Biochemist: The target is a DUF4404 domain-containing protein from Chlorobiaceae: MEKQRLRELLKQLHQELEQTNTVDESTGEVLADLKEDINRLVQEETTIEDEQEGLTERLNDAVGHFEEDHPKLSMVMQHVLDSLARMGF

The starting binder is a nanobody of 121 residues: DVQLVESGGGLVQAGGSLRLSCAASGFTFSNYSMYWGRQAPGKGREWVSFITAVKGNTAYASSVKGRFTISRDNAKNTLYLQMNNLKPEDTALYYCAKVSLGPLGGFEYSWGQGTQVTVSS

Where do they meet?

Structural biologist: On a helical face of the target. The nanobody's CDR2 loop directs backbone hydrogen bonds at the target's Asp82, CDR1 reaches His79 and Arg86, and CDR3 covers Leu9, Met75 and Val76. The framework lies against the target's Glu67, Glu68 and Pro71. Numbering runs sequentially along each chain, without an antibody scheme. All structures and effects here are computed, and none is confirmed by experiment.

Biochemist: Take the best design so far as the baseline for each trial. Does the binder swap A59K strengthen or weaken the complex?

Structural biologist: It is predicted to weaken it. Ala59 in CDR2 rests against the target's Glu67. Lysine might seem a natural partner for that acid, but the variant has no reliable pose, so crowding is only a guess.

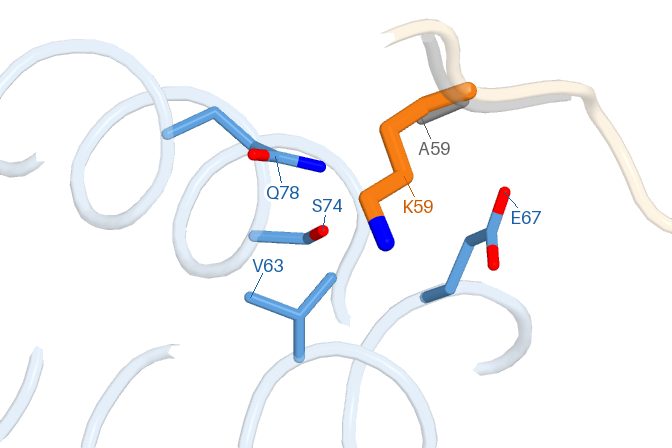
A59K is laid onto the baseline pose, with the old side chain gray, the new one orange and target residues, including Glu67, Ser74 and Gln78, blue. Only one of the repeated predictions is pictured each time, with dashes for its possible hydrogen bonds; some don't hold up in repeat predictions, and the text doesn't count them.

Biochemist: How do F50I and F107W together change affinity?

Structural biologist: They lower the predicted affinity. The binder's Phe50 and Phe107 both touch the target's Met75, and Phe107 also reaches Leu9, Val76 and His79. Their shapes may matter, but the new pose is uncertain and neither swap can be singled out.

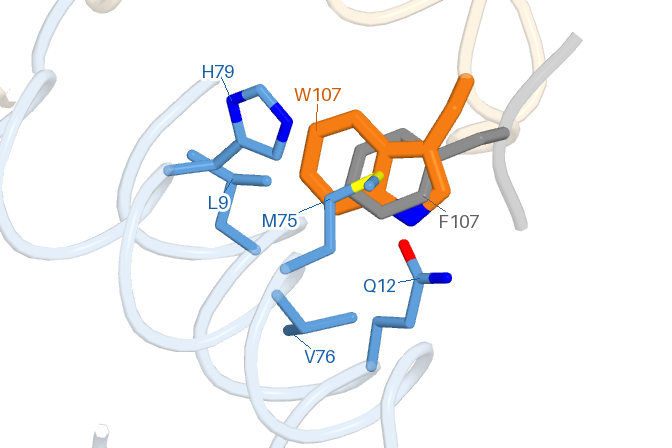
F107W is shown with target residues Leu9, Met75, Val76 and His79.

Biochemist: Does the Y35V variant hold onto the target as well as before?

Structural biologist: No, it is expected to hold on less well. Tyr35 in CDR1 only grazes the target's Met75, and the variant cannot be placed reliably, so the contacts don't explain the loss.

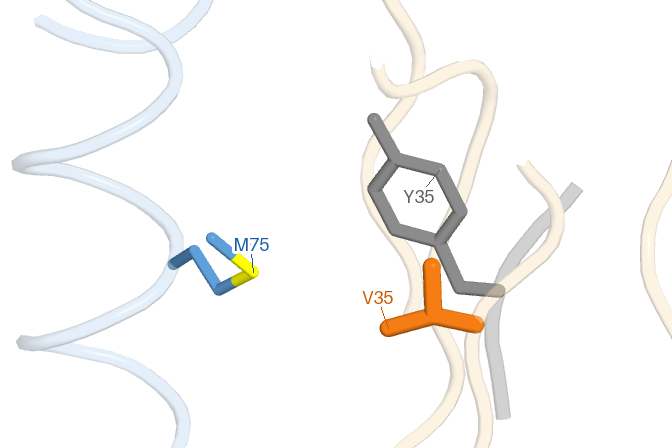
Y35V is shown beside the target's Met75.

Biochemist: Is T52R predicted to give the better binder?

Structural biologist: No, it is predicted worse. Thr52 in CDR2 sits against the target's Gln78 and hydrogen-bonds to Asp82. Arginine may be too long for that spot, though there is no dependable pose to check.

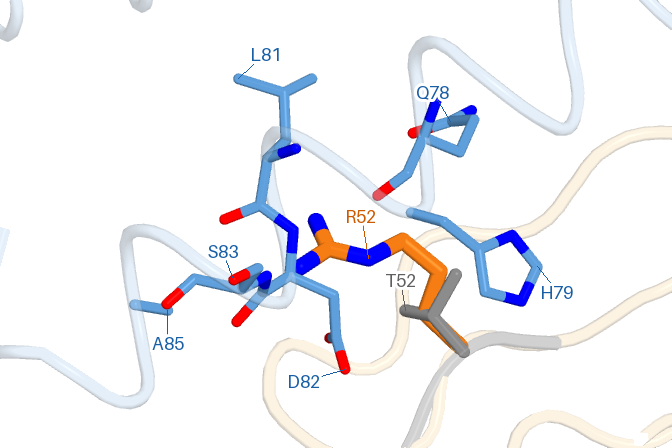
T52R is laid onto the baseline pose near target residues Gln78, His79 and Asp82.

Biochemist: Does A59Y strengthen or weaken the complex?

Structural biologist: It weakens the modelled complex, and whether the contact with the target's Glu67 survives is unclear. Since lysine and tyrosine both lose to alanine, I infer that room is limited.

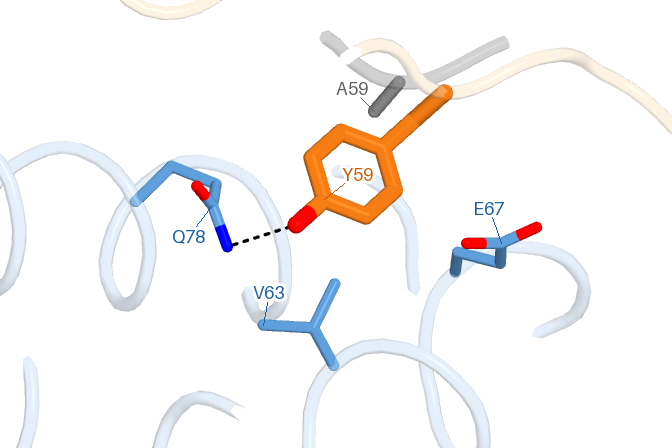
A59Y is shown with target residues Val63, Glu67 and Gln78.

Biochemist: How does K55L change affinity?

Structural biologist: It raises predicted affinity greatly and becomes the baseline. Lys55 in CDR2 touches the target's Ala85 and makes a backbone hydrogen bond to Asp82. Leucine keeps both and adds packing against Leu81 and Asp82. A nonpolar side chain probably suits this patch better than a charged one, enough to outweigh lost contacts with the target's Glu67 and Glu68.

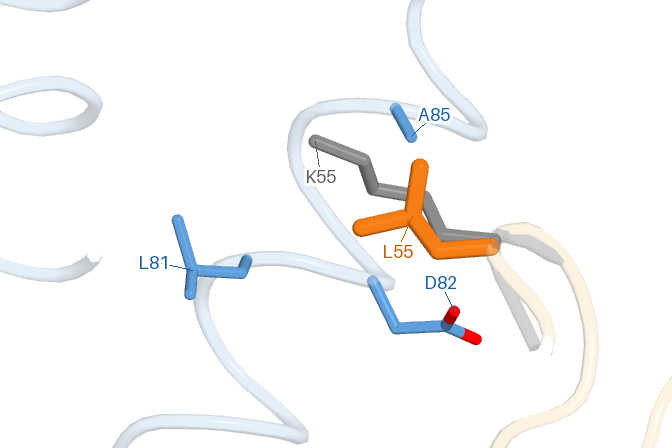
K55L is shown with target residues Leu81, Asp82 and Ala85.

Biochemist: Does the G105Q variant still hold on as well?

Structural biologist: Yes, about as well in the prediction, so the baseline stays. Gly105 in CDR3 brushes the target's Gln12, whereas glutamine leans on Lys11. The binder's Gly106 loses its backbone hydrogen bond to Gln12, so gain and loss may cancel.

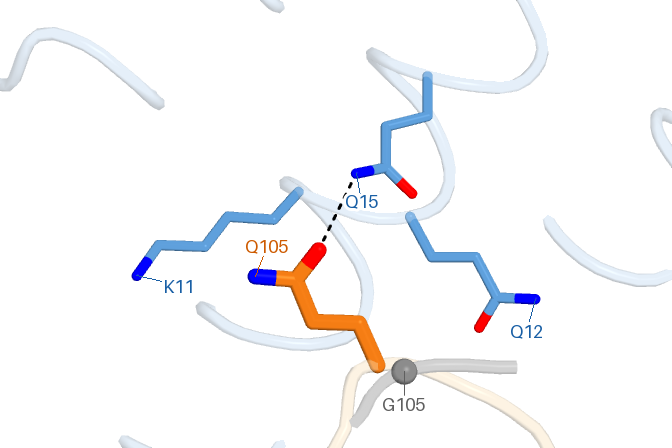
G105Q is shown with target residues Lys11, Gln12 and Gln15.

Biochemist: Is the variant with N31S and T52S predicted to be the better binder?

Structural biologist: No, it is predicted far worse. In the baseline, Asn31 bonds through its backbone to the target's Arg86, and Thr52 bonds to Asp82. Serine keeps threonine's hydroxyl but lacks its methyl, which may cost packing. With paired swaps and no trustworthy pose, the cause stays open.

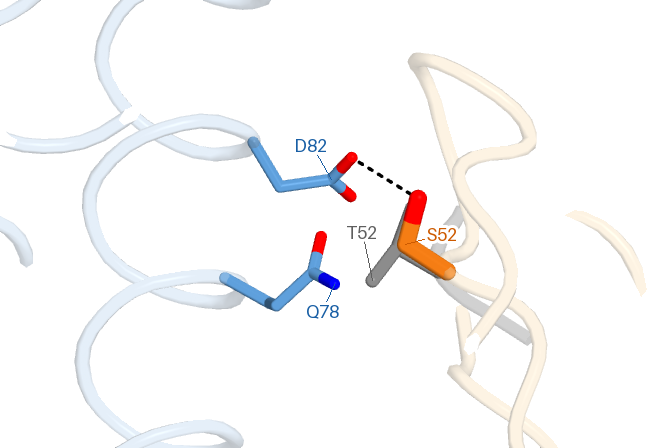
T52S is shown with target residues Gln78 and Asp82.

Biochemist: Do T52V and A53V strengthen or weaken the complex?

Structural biologist: They are predicted to weaken it. Val52 still lies against the target's Gln78 and Asp82 and adds His79, but has no hydroxyl to bond with Asp82. Val53 loses alanine's backbone bond to that acid, and the binder's Asn31 loses its bond to Arg86. These losses plausibly outweigh the packing gained elsewhere.

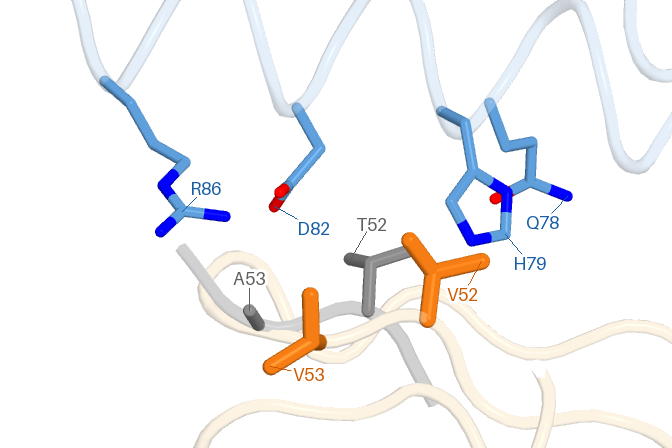
T52V and A53V are shown with target residues Gln78, His79, Asp82 and Arg86.

Biochemist: How do N31D and Y109F change affinity?

Structural biologist: They raise the computed affinity, and both enter the baseline. Asp31 keeps the backbone bond to the target's Arg86 and adds a salt bridge to it. In CDR3, Phe109 settles onto the target's Met75, which tyrosine only skims, and the binder's Val99 joins it. Charge pairing, nonpolar packing or both could be responsible.

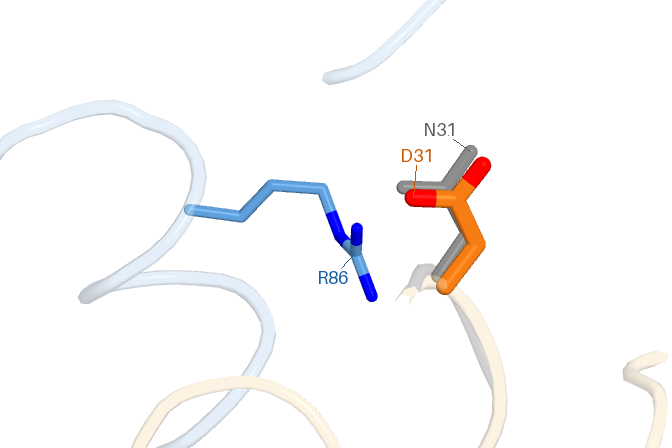
N31D is shown beside the target's Arg86.

Biochemist: With Y35R and L55K, does the binder hold on as well as before?

Structural biologist: No, it is expected to hold on far less well. Lys55 gives up leucine's packing against the target's Leu81 and Asp82. Arg35 hardly reaches the target's Met75, where Tyr35 rests in this baseline, and the binder's Val99 and Phe109 lose it too. Both swaps bring charge to nonpolar patches, so both may contribute.

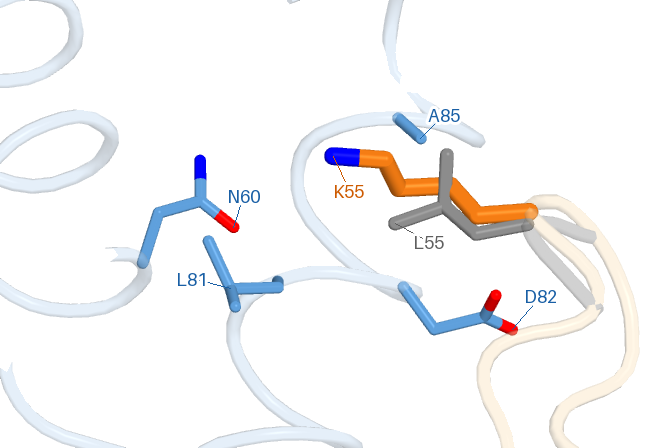
L55K is shown with target residues Leu81, Asp82 and Ala85.

Biochemist: Is the F109W variant predicted to be the better binder?

Structural biologist: No, it is predicted worse. Tryptophan keeps phenylalanine's contact with the target's Met75, but the binder's Val99 loses its own. The larger ring may disturb that cluster, even though the binder's Tyr35 gains contact with His79.

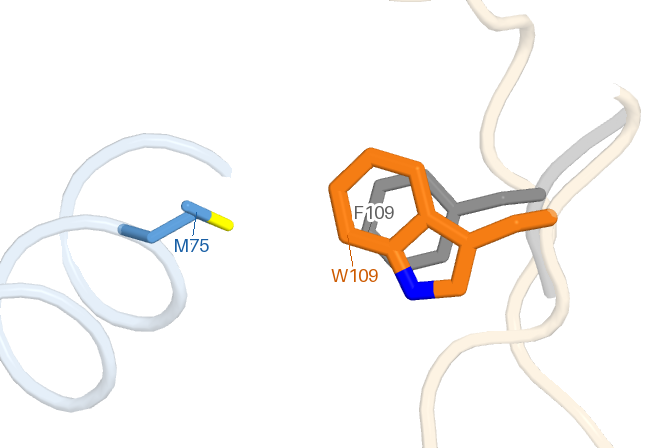
F109W is shown beside the target's Met75.

Biochemist: Does F107M strengthen or weaken the complex?

Structural biologist: It weakens the predicted complex. Methionine still meets the target's Met75, Val76 and His79 but misses Leu9. The binder's Val99 also leaves Met75, and Gly106 loses its bond to Gln12, suggesting that the rigid ring helps position CDR3.

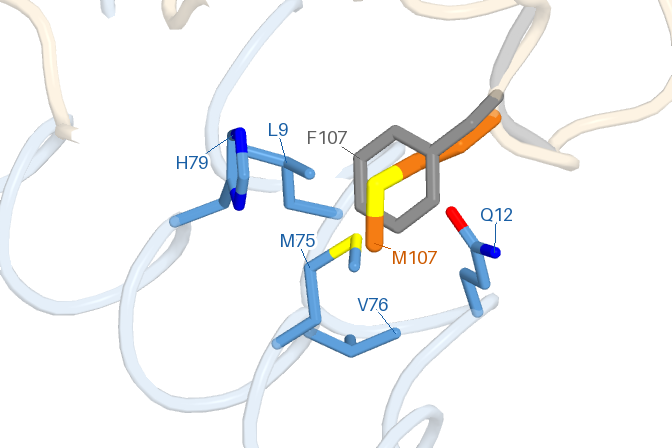
F107M is shown with target residues Leu9, Gln12, Met75, Val76 and His79.

Biochemist: How do L55Y and L101F change affinity?

Structural biologist: They lower predicted affinity sharply. Tyr55 keeps the backbone bond to the target's Asp82 but stops packing against it, as does the binder's Thr52. Phe101 in CDR3 retains the target's Glu8 and Leu9, adding Gln12 and a backbone bond to Arg5. Meanwhile, the binder's Ser33 and Val99 lose packing with His79 and Met75, respectively. Extra bulk at either position may unsettle the centre of the interface.

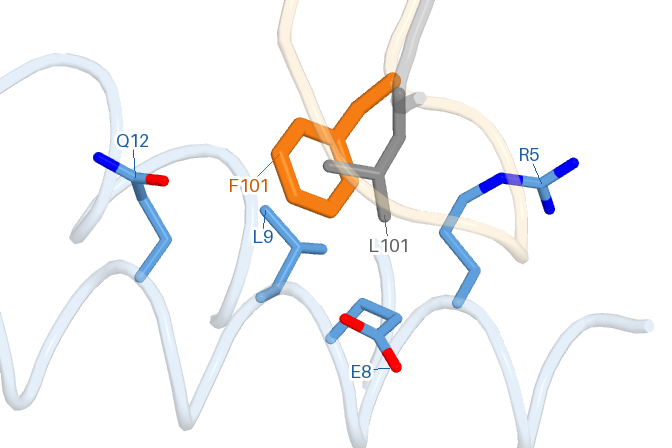
L101F is shown with target residues Arg5, Glu8, Leu9 and Gln12.

Biochemist: Does the variant with V54I and S100E still hold on as well?

Structural biologist: Yes, it is modelled as about equal, and neither swap is kept. Ile54 makes the same contacts as valine with the target's Asp82, Ala85 and Arg86. Binder position 100 has no lasting contact as either serine or glutamate.

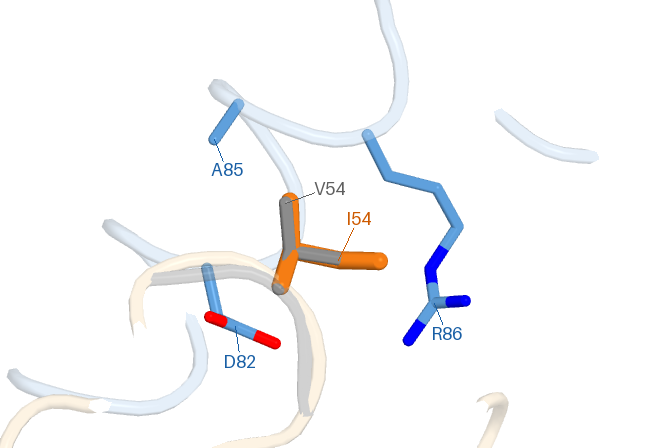
V54I is shown with target residues Asp82, Ala85 and Arg86.

Biochemist: Is V99A predicted to give the better binder?

Structural biologist: No, it is predicted worse. Alanine loses valine's contact with the target's Met75, and the binder's Phe109 comes away too. A new hydrogen bond from the binder's Tyr35 to His79 apparently cannot replace that packing.

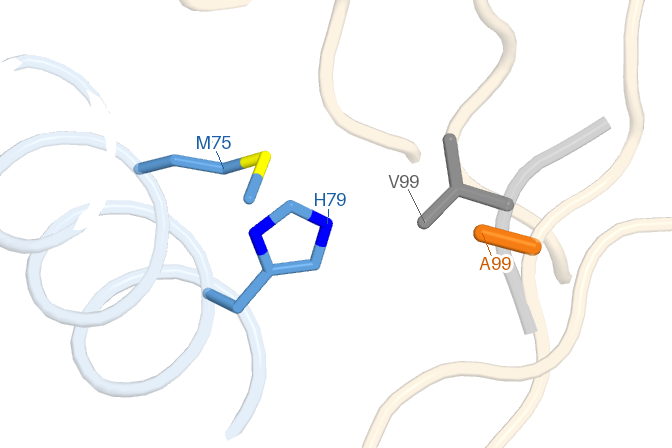
V99A is shown with target residues Met75 and His79.

Biochemist: Does S33F strengthen or weaken the complex?

Structural biologist: It is predicted to strengthen it, and joins the baseline. Ser33 in CDR1 touches and hydrogen-bonds to the target's His79. Phenylalanine gives up that bond but spreads across Met75, Gln78, His79 and Asp82. The broader packing seems to compensate even for the binder's Thr52 losing Asp82 and Val54 losing Ala85.

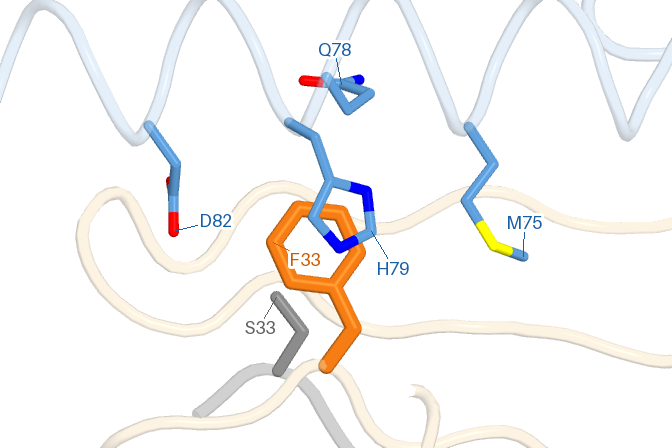
S33F is shown with target residues Met75, Gln78, His79 and Asp82.

Biochemist: Which design is best overall?

Structural biologist: The one carrying N31D, S33F, K55L and Y109F, which has a confidently modelled interface and is predicted to bind far better than the start: DVQLVESGGGLVQAGGSLRLSCAASGFTFSDYFMYWGRQAPGKGREWVSFITAVLGNTAYASSVKGRFTISRDNAKNTLYLQMNNLKPEDTALYYCAKVSLGPLGGFEFSWGQGTQVTVSS

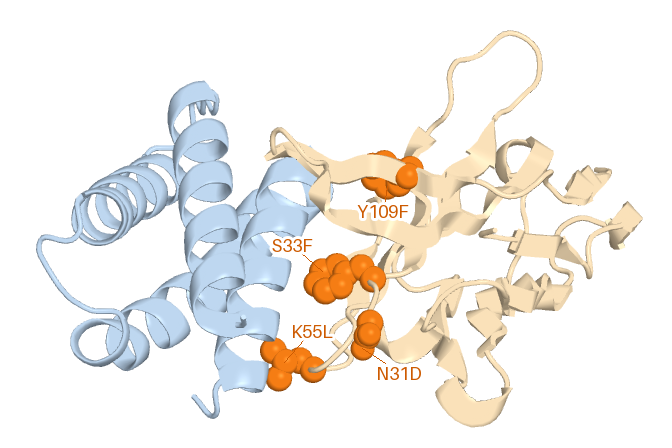
The whole final complex shows the target in pale blue and the binder in pale orange, with side chains that differ from the start as orange spheres.

Biochemist: So what does this target want from a binder?

Structural biologist: The predictions favor closely fitted, largely nonpolar cover around the target's Met75 and His79. That means phenylalanine at binder positions 33 and 107, supported by Tyr35, Phe50 and Val99, and phenylalanine over tryptophan at 109. They also favor leucine at 55 against the target's Leu81 and Ala85, with the backbone of binder residues 53 to 55 bonded to Asp82. Threonine is the safest choice at 52, although its hydrogen bond is dispensable alongside Phe33. Aspartate at 31 may suit the target's Arg86, but it is never tried alone, and only its backbone bond is evident in the final complex.

The predictions argue against large side chains at binder position 59, positive charge at 52 or 55, trimming 35 or 99, and replacing the ring at 107 with a flexible chain.